# Shaping an antibody Fv against an HxlR-type domain

A phenylalanine, flanked by leucines on a helix, marked the hydrophobic middle of a site on the target, an HTH hxlR-type domain-containing protein. Polar loop residues and charged side chains lay around it. The binder was an antibody Fv.

Target sequence: MNQSDICPRFEKAVELLSKRWVALIVFQLLSSPQRFSEIEAALTNLSGRVLSERLKELEAAGIVKREVFAETPVRIEYSLTDMGRSLAPVFEEISKWSTEWITLES

Starting Fv: VH: EVQLQQSGPELVKPGASVKISCKASGYSFTLSNMNWVKQSHGKNLEWIGLIYLITGYTRYNQKFKGKATLTVDKSSRTAYMELLSLTSEDSAVYYCARFSILSGGLAVWGAGTTVTVSS VL: DIQMTQTTSSLSASLGDRVTISCRASQDIRGYLHWYQQKPDGTVNLLIFYASRLHSGVPSRFSGSGSGTDYSLTISNLEQEDIATYFCQQDYSSSATFGGGTKLEIK

Predicted structure:
């Protein structure tokens, strides 16, 4: 495997992870599968339109899966794939680094 | 690495309220959720609810809505549970427990806070 | 709410035995099942997460298995320190629930 393969993959990952709300949606889903309305309620500053867009992007990226259960009424759940769950240690290292080096001035 | 220190035992009268604290030490306080669990008579564990430490979003077991209130103070790295209108049925050991984003499940538990409601 | 049932409330075994503790969910929990050990002094430790994954620092004599509604915890080569009460817990639904616990004693 050559160095050029590493750079494009890293660039794609950073682009995806830096989109607004992506980290918080992943954090919300780490604990349990959830319906759209549950994610929306937990992220109060996030509009339903933006949430829908982010969930579609995350599904397309293979991070989130959307499952439809044939119940009455129909139940739709969002959950993390194994790929999505593997982001947990990445976010933890970012949190550790940011706690040490990033200051929040008011 | 993360340790949870809970406030000491409470002896309270029926009808009163009590507020239990759970202080986190260690690195990553805000990237998870804090859970609260009631243990009655040294036996049954009942999940009370959780609070997401970044957003303050809460979920409650329906049984404890109106009984328990969960809050967090990020600056002091402390989670709180307030129990209202205490009765003898509220006498129990109450645990805080932190969800692990690295594994899953409640990986770190406090030592428990004994609440005794007596007349 | 999803009910979690541990039909065996207490279990006696000898040192070195292999014991299996069962946990059944009232509906499919998709492997969102965790096992905890509560020592006699009240200390609670996570043993197994997501049905079968061993938590860091837990001895390899502990293992978990199962899917859907049926799950089990196995302790091989039982040791004195394994005297405890064992609880299963699901967090698939928005309201987490615990099993009733299985108290393990050494005879």
């Amino acid at each position: 495997m050559n160095q050029s393969d590493i750079c494009p993959r890293f660039e794609k990952a950073v682009e995806l992870l830096s989109k607004r709300w992506v980290a918080l949606i992943v954090f919300q889903l780490l604990s349990s599968p959830q319906r759209f309305s549950e994610i929306e309620a937990a992220l109060t500053n996030l509009s339903g339109r933006v949430l829908s867009e982010r969930l579609k992007e995350l599904e397309a990226a293979g991070i989130v899966k959307r499952e439809v259960f044939a119940e009455t009424p129909v139940r739709i759940e969002y959950s993390l794939t194994d790929m999505g769950r593997s982001l947990a240690p990445v976010f933890e290292e970012i949190s550790k680094w940011s706690t040490e080096w990033i200051t929040l001035e008011s | 690495e993360v340790q949870l220190q809970q406030s000491g035992p409470e002896l309270v009268k029926p009808g009163a309220s009590v507020k239990i604290s759970c202080k986190a030490s260690g690195y990553s306080f805000t990237l998870s959720n804090m859970n609260w669990v009631k243990q009655s008579h040294g036996k049954n564990l009942e999940w009370i609810g959780l609070i997401y430490l970044i957003t303050g979003y809460t979920r409650y077991n329906q049984k404890f809505k109106g009984k328990a209130t969960l809050t967090v103070d990020k600056s002091s790295r402390t989670a709180y549970m307030e129990l209202l209108s205490l009765t003898s049925e509220d006498s129990a050991v109450y645990y805080c427990a932190r969800f692990s984003i690295l594994s899953g499940g409640l990986a770190v538990w406090g030592a428990g806070t004994t609440v005794t409601v007596s007349s | 709410d999803i009910q979690m049932t541990q039909t065996t409330s207490s279990l006696s075994a000898s040192l070195g035995d292999r014991v299996t503790i069962s946990c059944r969910a009232s509906q499919d929990i998709r492997g969102y099942l965790h096992w905890y050990q509560q020592k006699p002094d009240g200390t609670v430790n996570l043993l197994i997460f997501y049905a079968s994954r061993l938590h860091s620092g837990v001895p390899s004599r502990f293992s978990g298995s199962g899917s859907g509604t049926d799950y089990s915890l196995t302790i091989s080569n039982l040791e004195q320190e394994d005297i405890a009460t064992y609880f299963c817990q699901q967090d698939y639904s928005s309201s987490a629930t615990f099993g009733g616990g299985t108290k393990l004693e050494i005879k």

Every structure and binding outcome here was predicted by computer, and none was measured. Numbering is sequential along each chain. Binder residues are marked heavy or light, and unmarked residues belong to the target.

In the starting model, heavy L31 lay against F27, while heavy F99 and heavy I101 covered L30. Heavy Y52 and heavy R59 hydrogen-bonded to the stretch from Q28 to S32, and the light chain reached P33, E67, R75, E77 and R85. Each trial was built on and compared with the best design so far, called the working design.

## Trial 1

Heavy Y57D was predicted to be harmful. The CDR-H2 tyrosine had rested on A41 and A42, whereas the variant could not be placed reliably on the target. A short, charged aspartate was probably a poor cover for these small nonpolar residues.

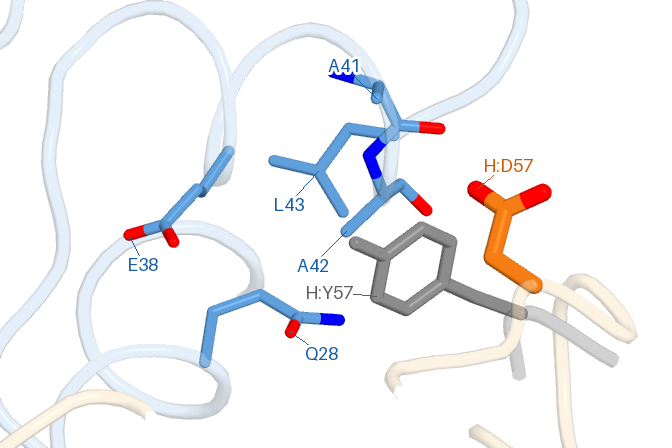
Heavy Y57D is shown near target E38, A41 and A42, with the old side chain gray, the new one orange and target residues blue. These views use one predicted model apiece and draw its polar contacts as dashes; some don't hold up in repeat predictions, and the text doesn't count them.

## Trial 2

Heavy L102F + light D91L was expected to reduce affinity. The CDR-H3 leucine had packed against P89 and E92, and the CDR-L3 aspartate had only grazed S31 and S32. With no dependable model of the new complex, neither the larger ring nor the lost charge could be singled out.

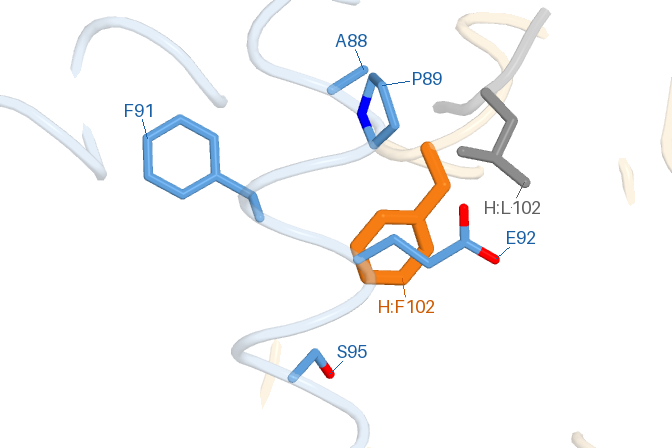
Heavy L102F is shown near target A88, P89 and E92.

## Trial 3

The variant with heavy L31Q + heavy Y52F + light Y92W was predicted to bind worse. Heavy L31 had touched F27 and S95, heavy Y52 had hydrogen-bonded to S31 and the Q28 backbone, and light Y92 to R75 and E77. The new binding geometry was uncertain. Removing tyrosine hydroxyls and making a nonpolar contact polar could each have contributed.

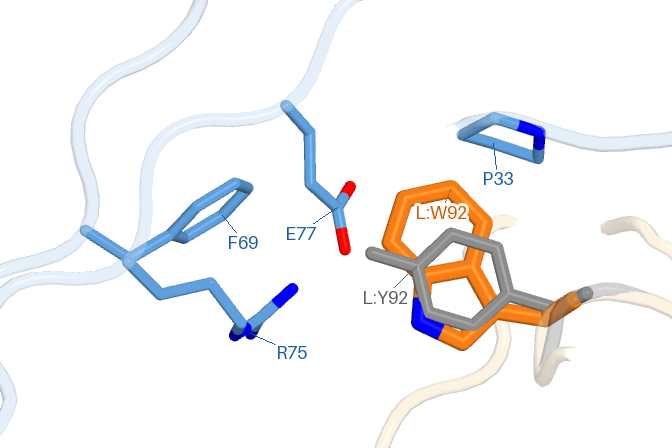
Light Y92W, overlaid on the earlier design's pose, is shown near target P33, R75 and E77.

## Trial 4

Heavy R59K + heavy F99Y was computed to be unfavorable. The arginine had hydrogen-bonded to S32, and the phenylalanine had covered L30 and S31. Although both mutations were conservative, no convincing pose emerged. Lysine's shorter reach or tyrosine's extra hydroxyl may have been responsible.

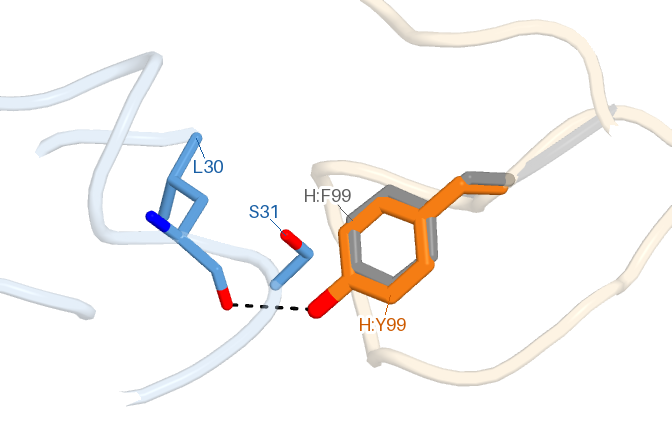
Heavy F99Y is shown beside target L30 and S31.

## Trial 5

Heavy N33I was expected to enhance affinity greatly. The CDR-H1 asparagine had merely brushed S31, but isoleucine packed against L30, suggesting that a polar group had been occupying a place better suited to hydrocarbon.

The surroundings also shifted. Heavy S28 gained packing and a hydrogen bond with E92, and heavy R59 bonded to S31. Heavy I101 left L30, heavy L102 left E92, and light Y32 lost its bond to R85. This variant became the working design.

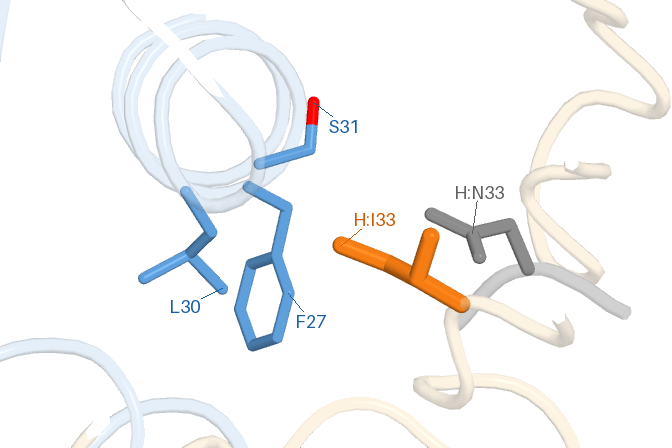
Heavy N33I is shown beside target F27, L30 and S31.

## Trial 6

With heavy Y52N + light Y50R, the Fv was predicted to bind far worse. The asparagine hydrogen-bonded to Q28 but lacked the tyrosine's packing on F27 and Q28 and its bond to S31. In CDR-L2, a tyrosine that had packed and bonded against R85 gave way to a positive charge beside it. Lost aromatic surface and repulsion plausibly outweighed new contacts from heavy I54 to F27 and heavy I101 to L30.

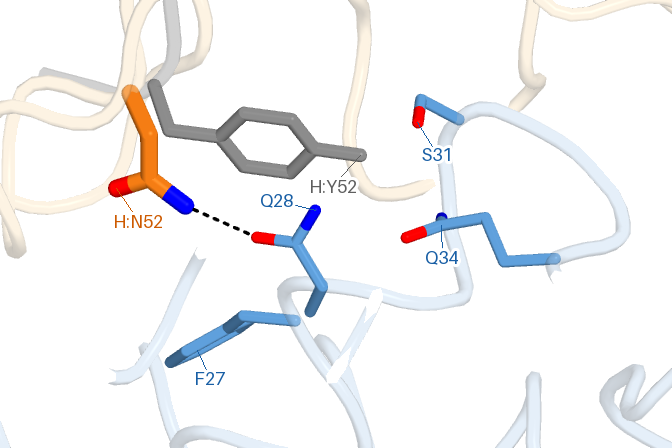
Heavy Y52N is shown near target F27, Q28 and S31.

## Trial 7

Heavy I101L was predicted to be harmless, leaving affinity about the same. Isoleucine had packed against E92, while leucine only skimmed it and neighbors including F27, L30 and A88. The position apparently tolerated either isomer, and the working design kept isoleucine.

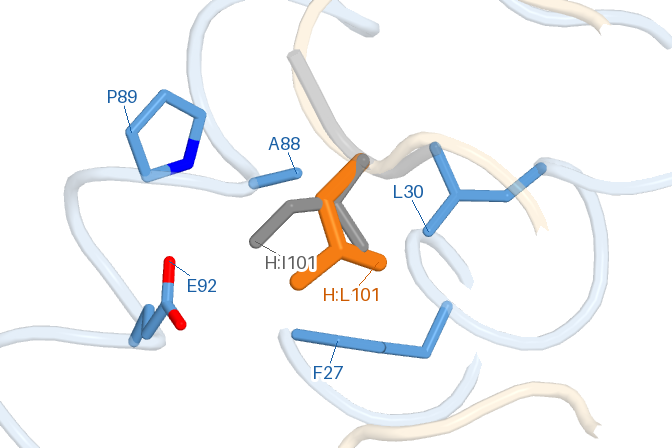
Heavy I101L is shown among target F27, L30, A88 and E92.

## Trial 8

The combination heavy I101F + heavy S103G + light R30K was computed to be unfavorable. Phenylalanine kept the E92 contact and reached F27, while heavy position 103 remained marginal near R85. In CDR-L1, lysine lost the arginine's salt bridge to E67 and most of its contact with F69, though it also escaped the like charge of K65. Those losses may have dominated, but a more flexible glycine could also have mattered.

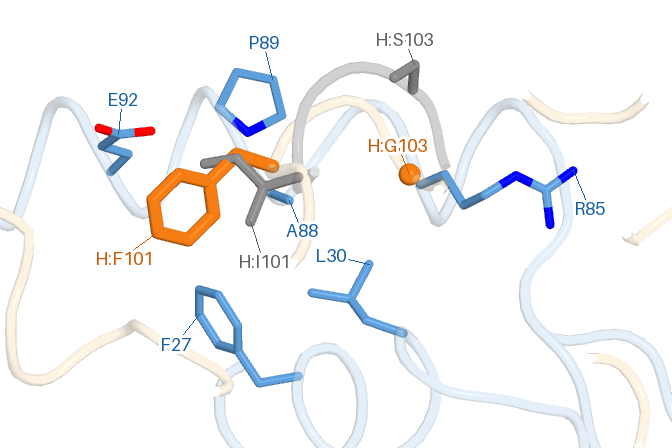
Heavy I101F + heavy S103G is shown near target F27, R85 and E92.

## Trial 9

A large reduction in affinity was expected from heavy L31E + light Y92W. The leucine had nestled against F27, E92 and S95, and the tyrosine had lain on P33 and hydrogen-bonded to E77. The variant's pose was unreliable. Glutamate would have brought negative charge beside E92, but tryptophan could have shared the blame, since both trials containing it also changed heavy L31.

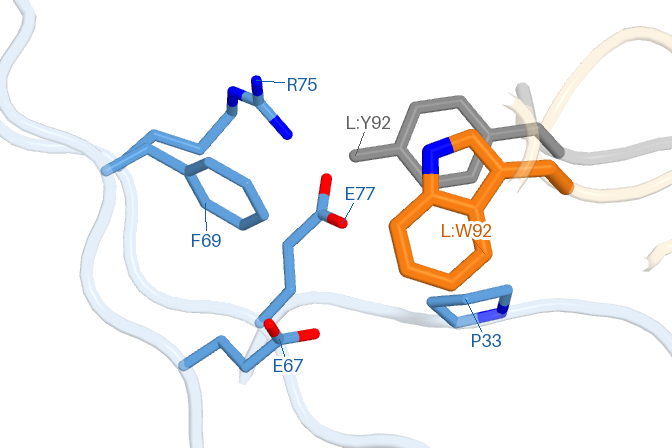
Light Y92W is shown near target P33, R75 and E77.

## Trial 10

Heavy I33Q + heavy R59N + heavy F99I was predicted to be very harmful. Heavy I33 and heavy F99 had covered L30, while heavy R59 had bonded to S31 and S32. No trustworthy complex was obtained. Returning an amide to heavy position 33 probably undid the benefit seen in trial 5, although the other mutations were not tested separately.

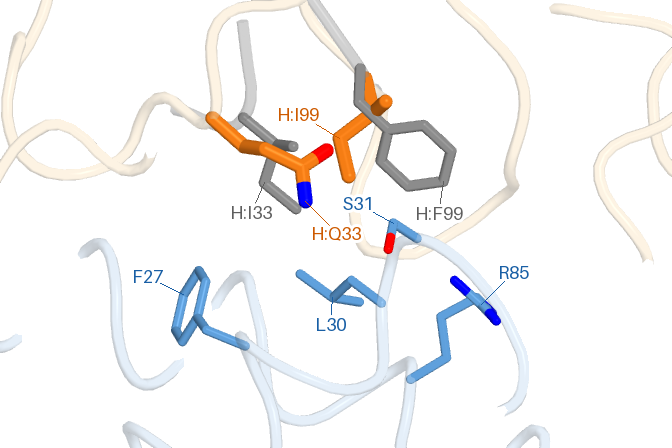
Heavy F99I + heavy I33Q, overlaid on the earlier design's pose, is shown near target L30 and S31.

## Trial 11

The heavy Y27R + heavy Y52S variant was predicted to bind much worse. Heavy Y27 had lain along E92 and K96, and heavy Y52 had joined F27, Q28 and S31. The new pose was unresolved, but arginine might have been repelled by K96, and serine was likely too short to replace a tyrosine.

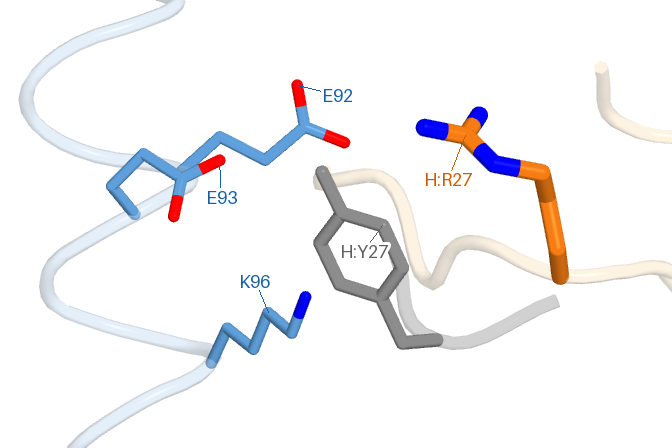
Heavy Y27R, overlaid on the earlier design's pose, is shown near target E92 and K96.

## Trial 12

Heavy Y57R was computed to be strongly unfavorable. Arginine retained contact with A42 and hydrogen-bonded to the A41 backbone, but the tyrosine's packing on Q28 and A41 disappeared, as did that of heavy S28 on E92. Together with trial 1, this suggested that the patch preferred a broad, neutral ring to either charge.

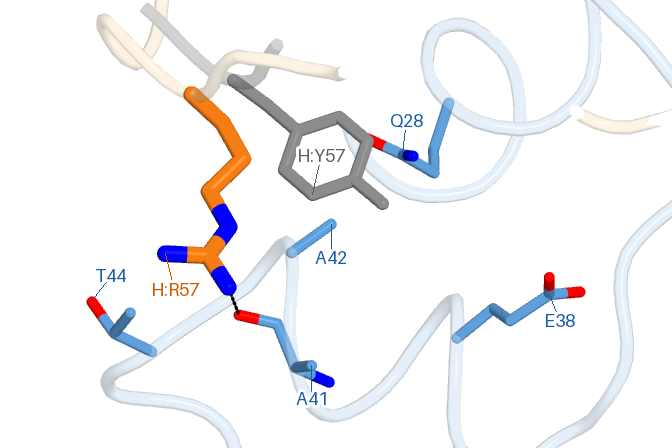
Heavy Y57R is shown near target Q28, A41 and A42.

## Trial 13

Heavy F99L + light D91T was predicted to be helpful. Leucine covered L30 and S31 as phenylalanine had, and threonine, like aspartate, only grazed S31, S32 and P33. Heavy I101 gained packing on L30 and P89, while heavy S28 lost its bond to E92. The smaller leucine may have let CDR-H3 settle closer, or removing a charge may have helped. Both mutations entered the working design.

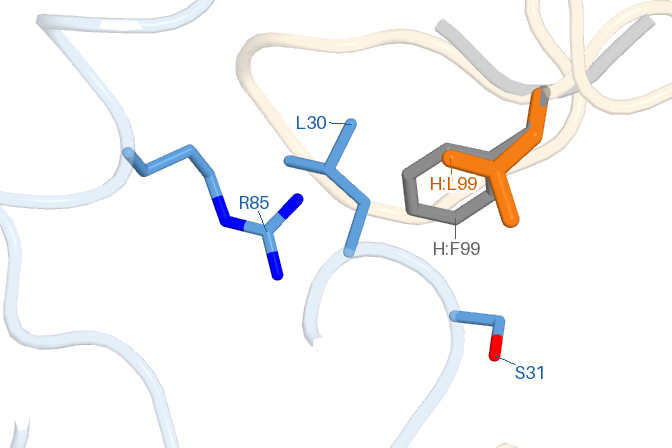
Heavy F99L is shown near target L30, S31 and R85.

## Trial 14

Heavy G56D + heavy I101L + heavy L102T was expected to enhance affinity. Heavy position 56 made no lasting target contact before or after. Heavy L101 kept the contacts with A88 and E92 and traded L30 and P89 for F27, while heavy T102 still rested on P89. These contacts did not clearly explain the gain, and heavy I101L alone had been neutral on an earlier design. All three mutations were carried forward.

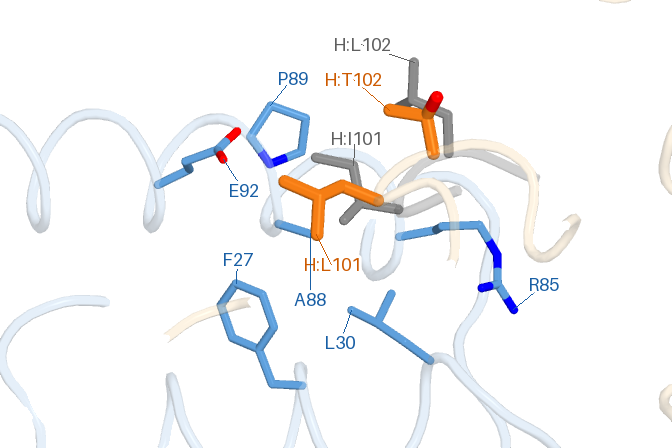
Heavy I101L + heavy L102T is shown near target F27, A88, P89 and E92.

## Trial 15

For heavy Y52F + light S93L, the computed effect was unfavorable. Phenylalanine packed against F27 and Q28 but could not hydrogen-bond to S31 or the Q28 backbone. Light position 93 stayed in faint contact with S32, and heavy L101 gained L30. The missing hydroxyl was the likeliest cause, though it was not tested alone.

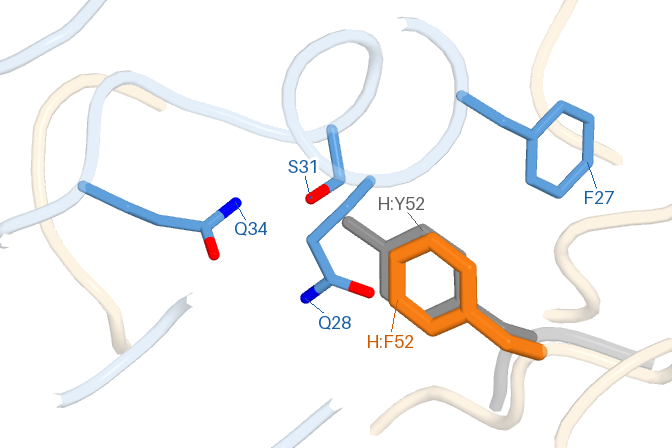
Heavy Y52F is shown near target F27, Q28 and S31.

## What the predictions favored

The best design came from trial 14 and carried heavy N33I + G56D + F99L + I101L + L102T with light D91T. Its interface was modelled with confidence, and it was predicted to bind far better than the starting Fv.

Final Fv: VH: EVQLQQSGPELVKPGASVKISCKASGYSFTLSIMNWVKQSHGKNLEWIGLIYLITDYTRYNQKFKGKATLTVDKSSRTAYMELLSLTSEDSAVYYCARLSLTSGGLAVWGAGTTVTVSS VL: DIQMTQTTSSLSASLGDRVTISCRASQDIRGYLHWYQQKPDGTVNLLIFYASRLHSGVPSRFSGSGSGTDYSLTISNLEQEDIATYFCQQTYSSSATFGGGTKLEIK

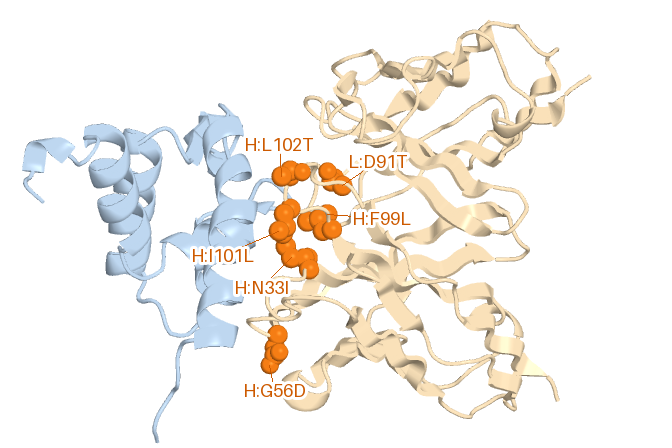
The final complex is shown with the target pale blue, the binder pale orange and side chains that differ from the start as orange spheres.

The predictions favored aliphatic side chains over F27 and L30, supplied by heavy L31, I33, L99 and L101. Isoleucine at heavy 33 had the clearest support, having improved the design by itself. Around this center, they favored tyrosines: heavy Y52 bonding to Q28 and S31, heavy Y57 covering A42, light Y50 against R85, and light Y92 bonding to R75 and E77. At the rim, the final model paired arginines with acids: heavy R59 with E38, heavy R98 with E92, light R30 with E67, and light R53 with D82.

The firmest prediction of what to avoid was charge at heavy 57. Combined mutations also argued, less directly, against polar residues at heavy 31 and 33, losing the ring or hydroxyl of heavy Y52, shortening the arginines at heavy 59 and light 30, and placing a positive charge beside R85.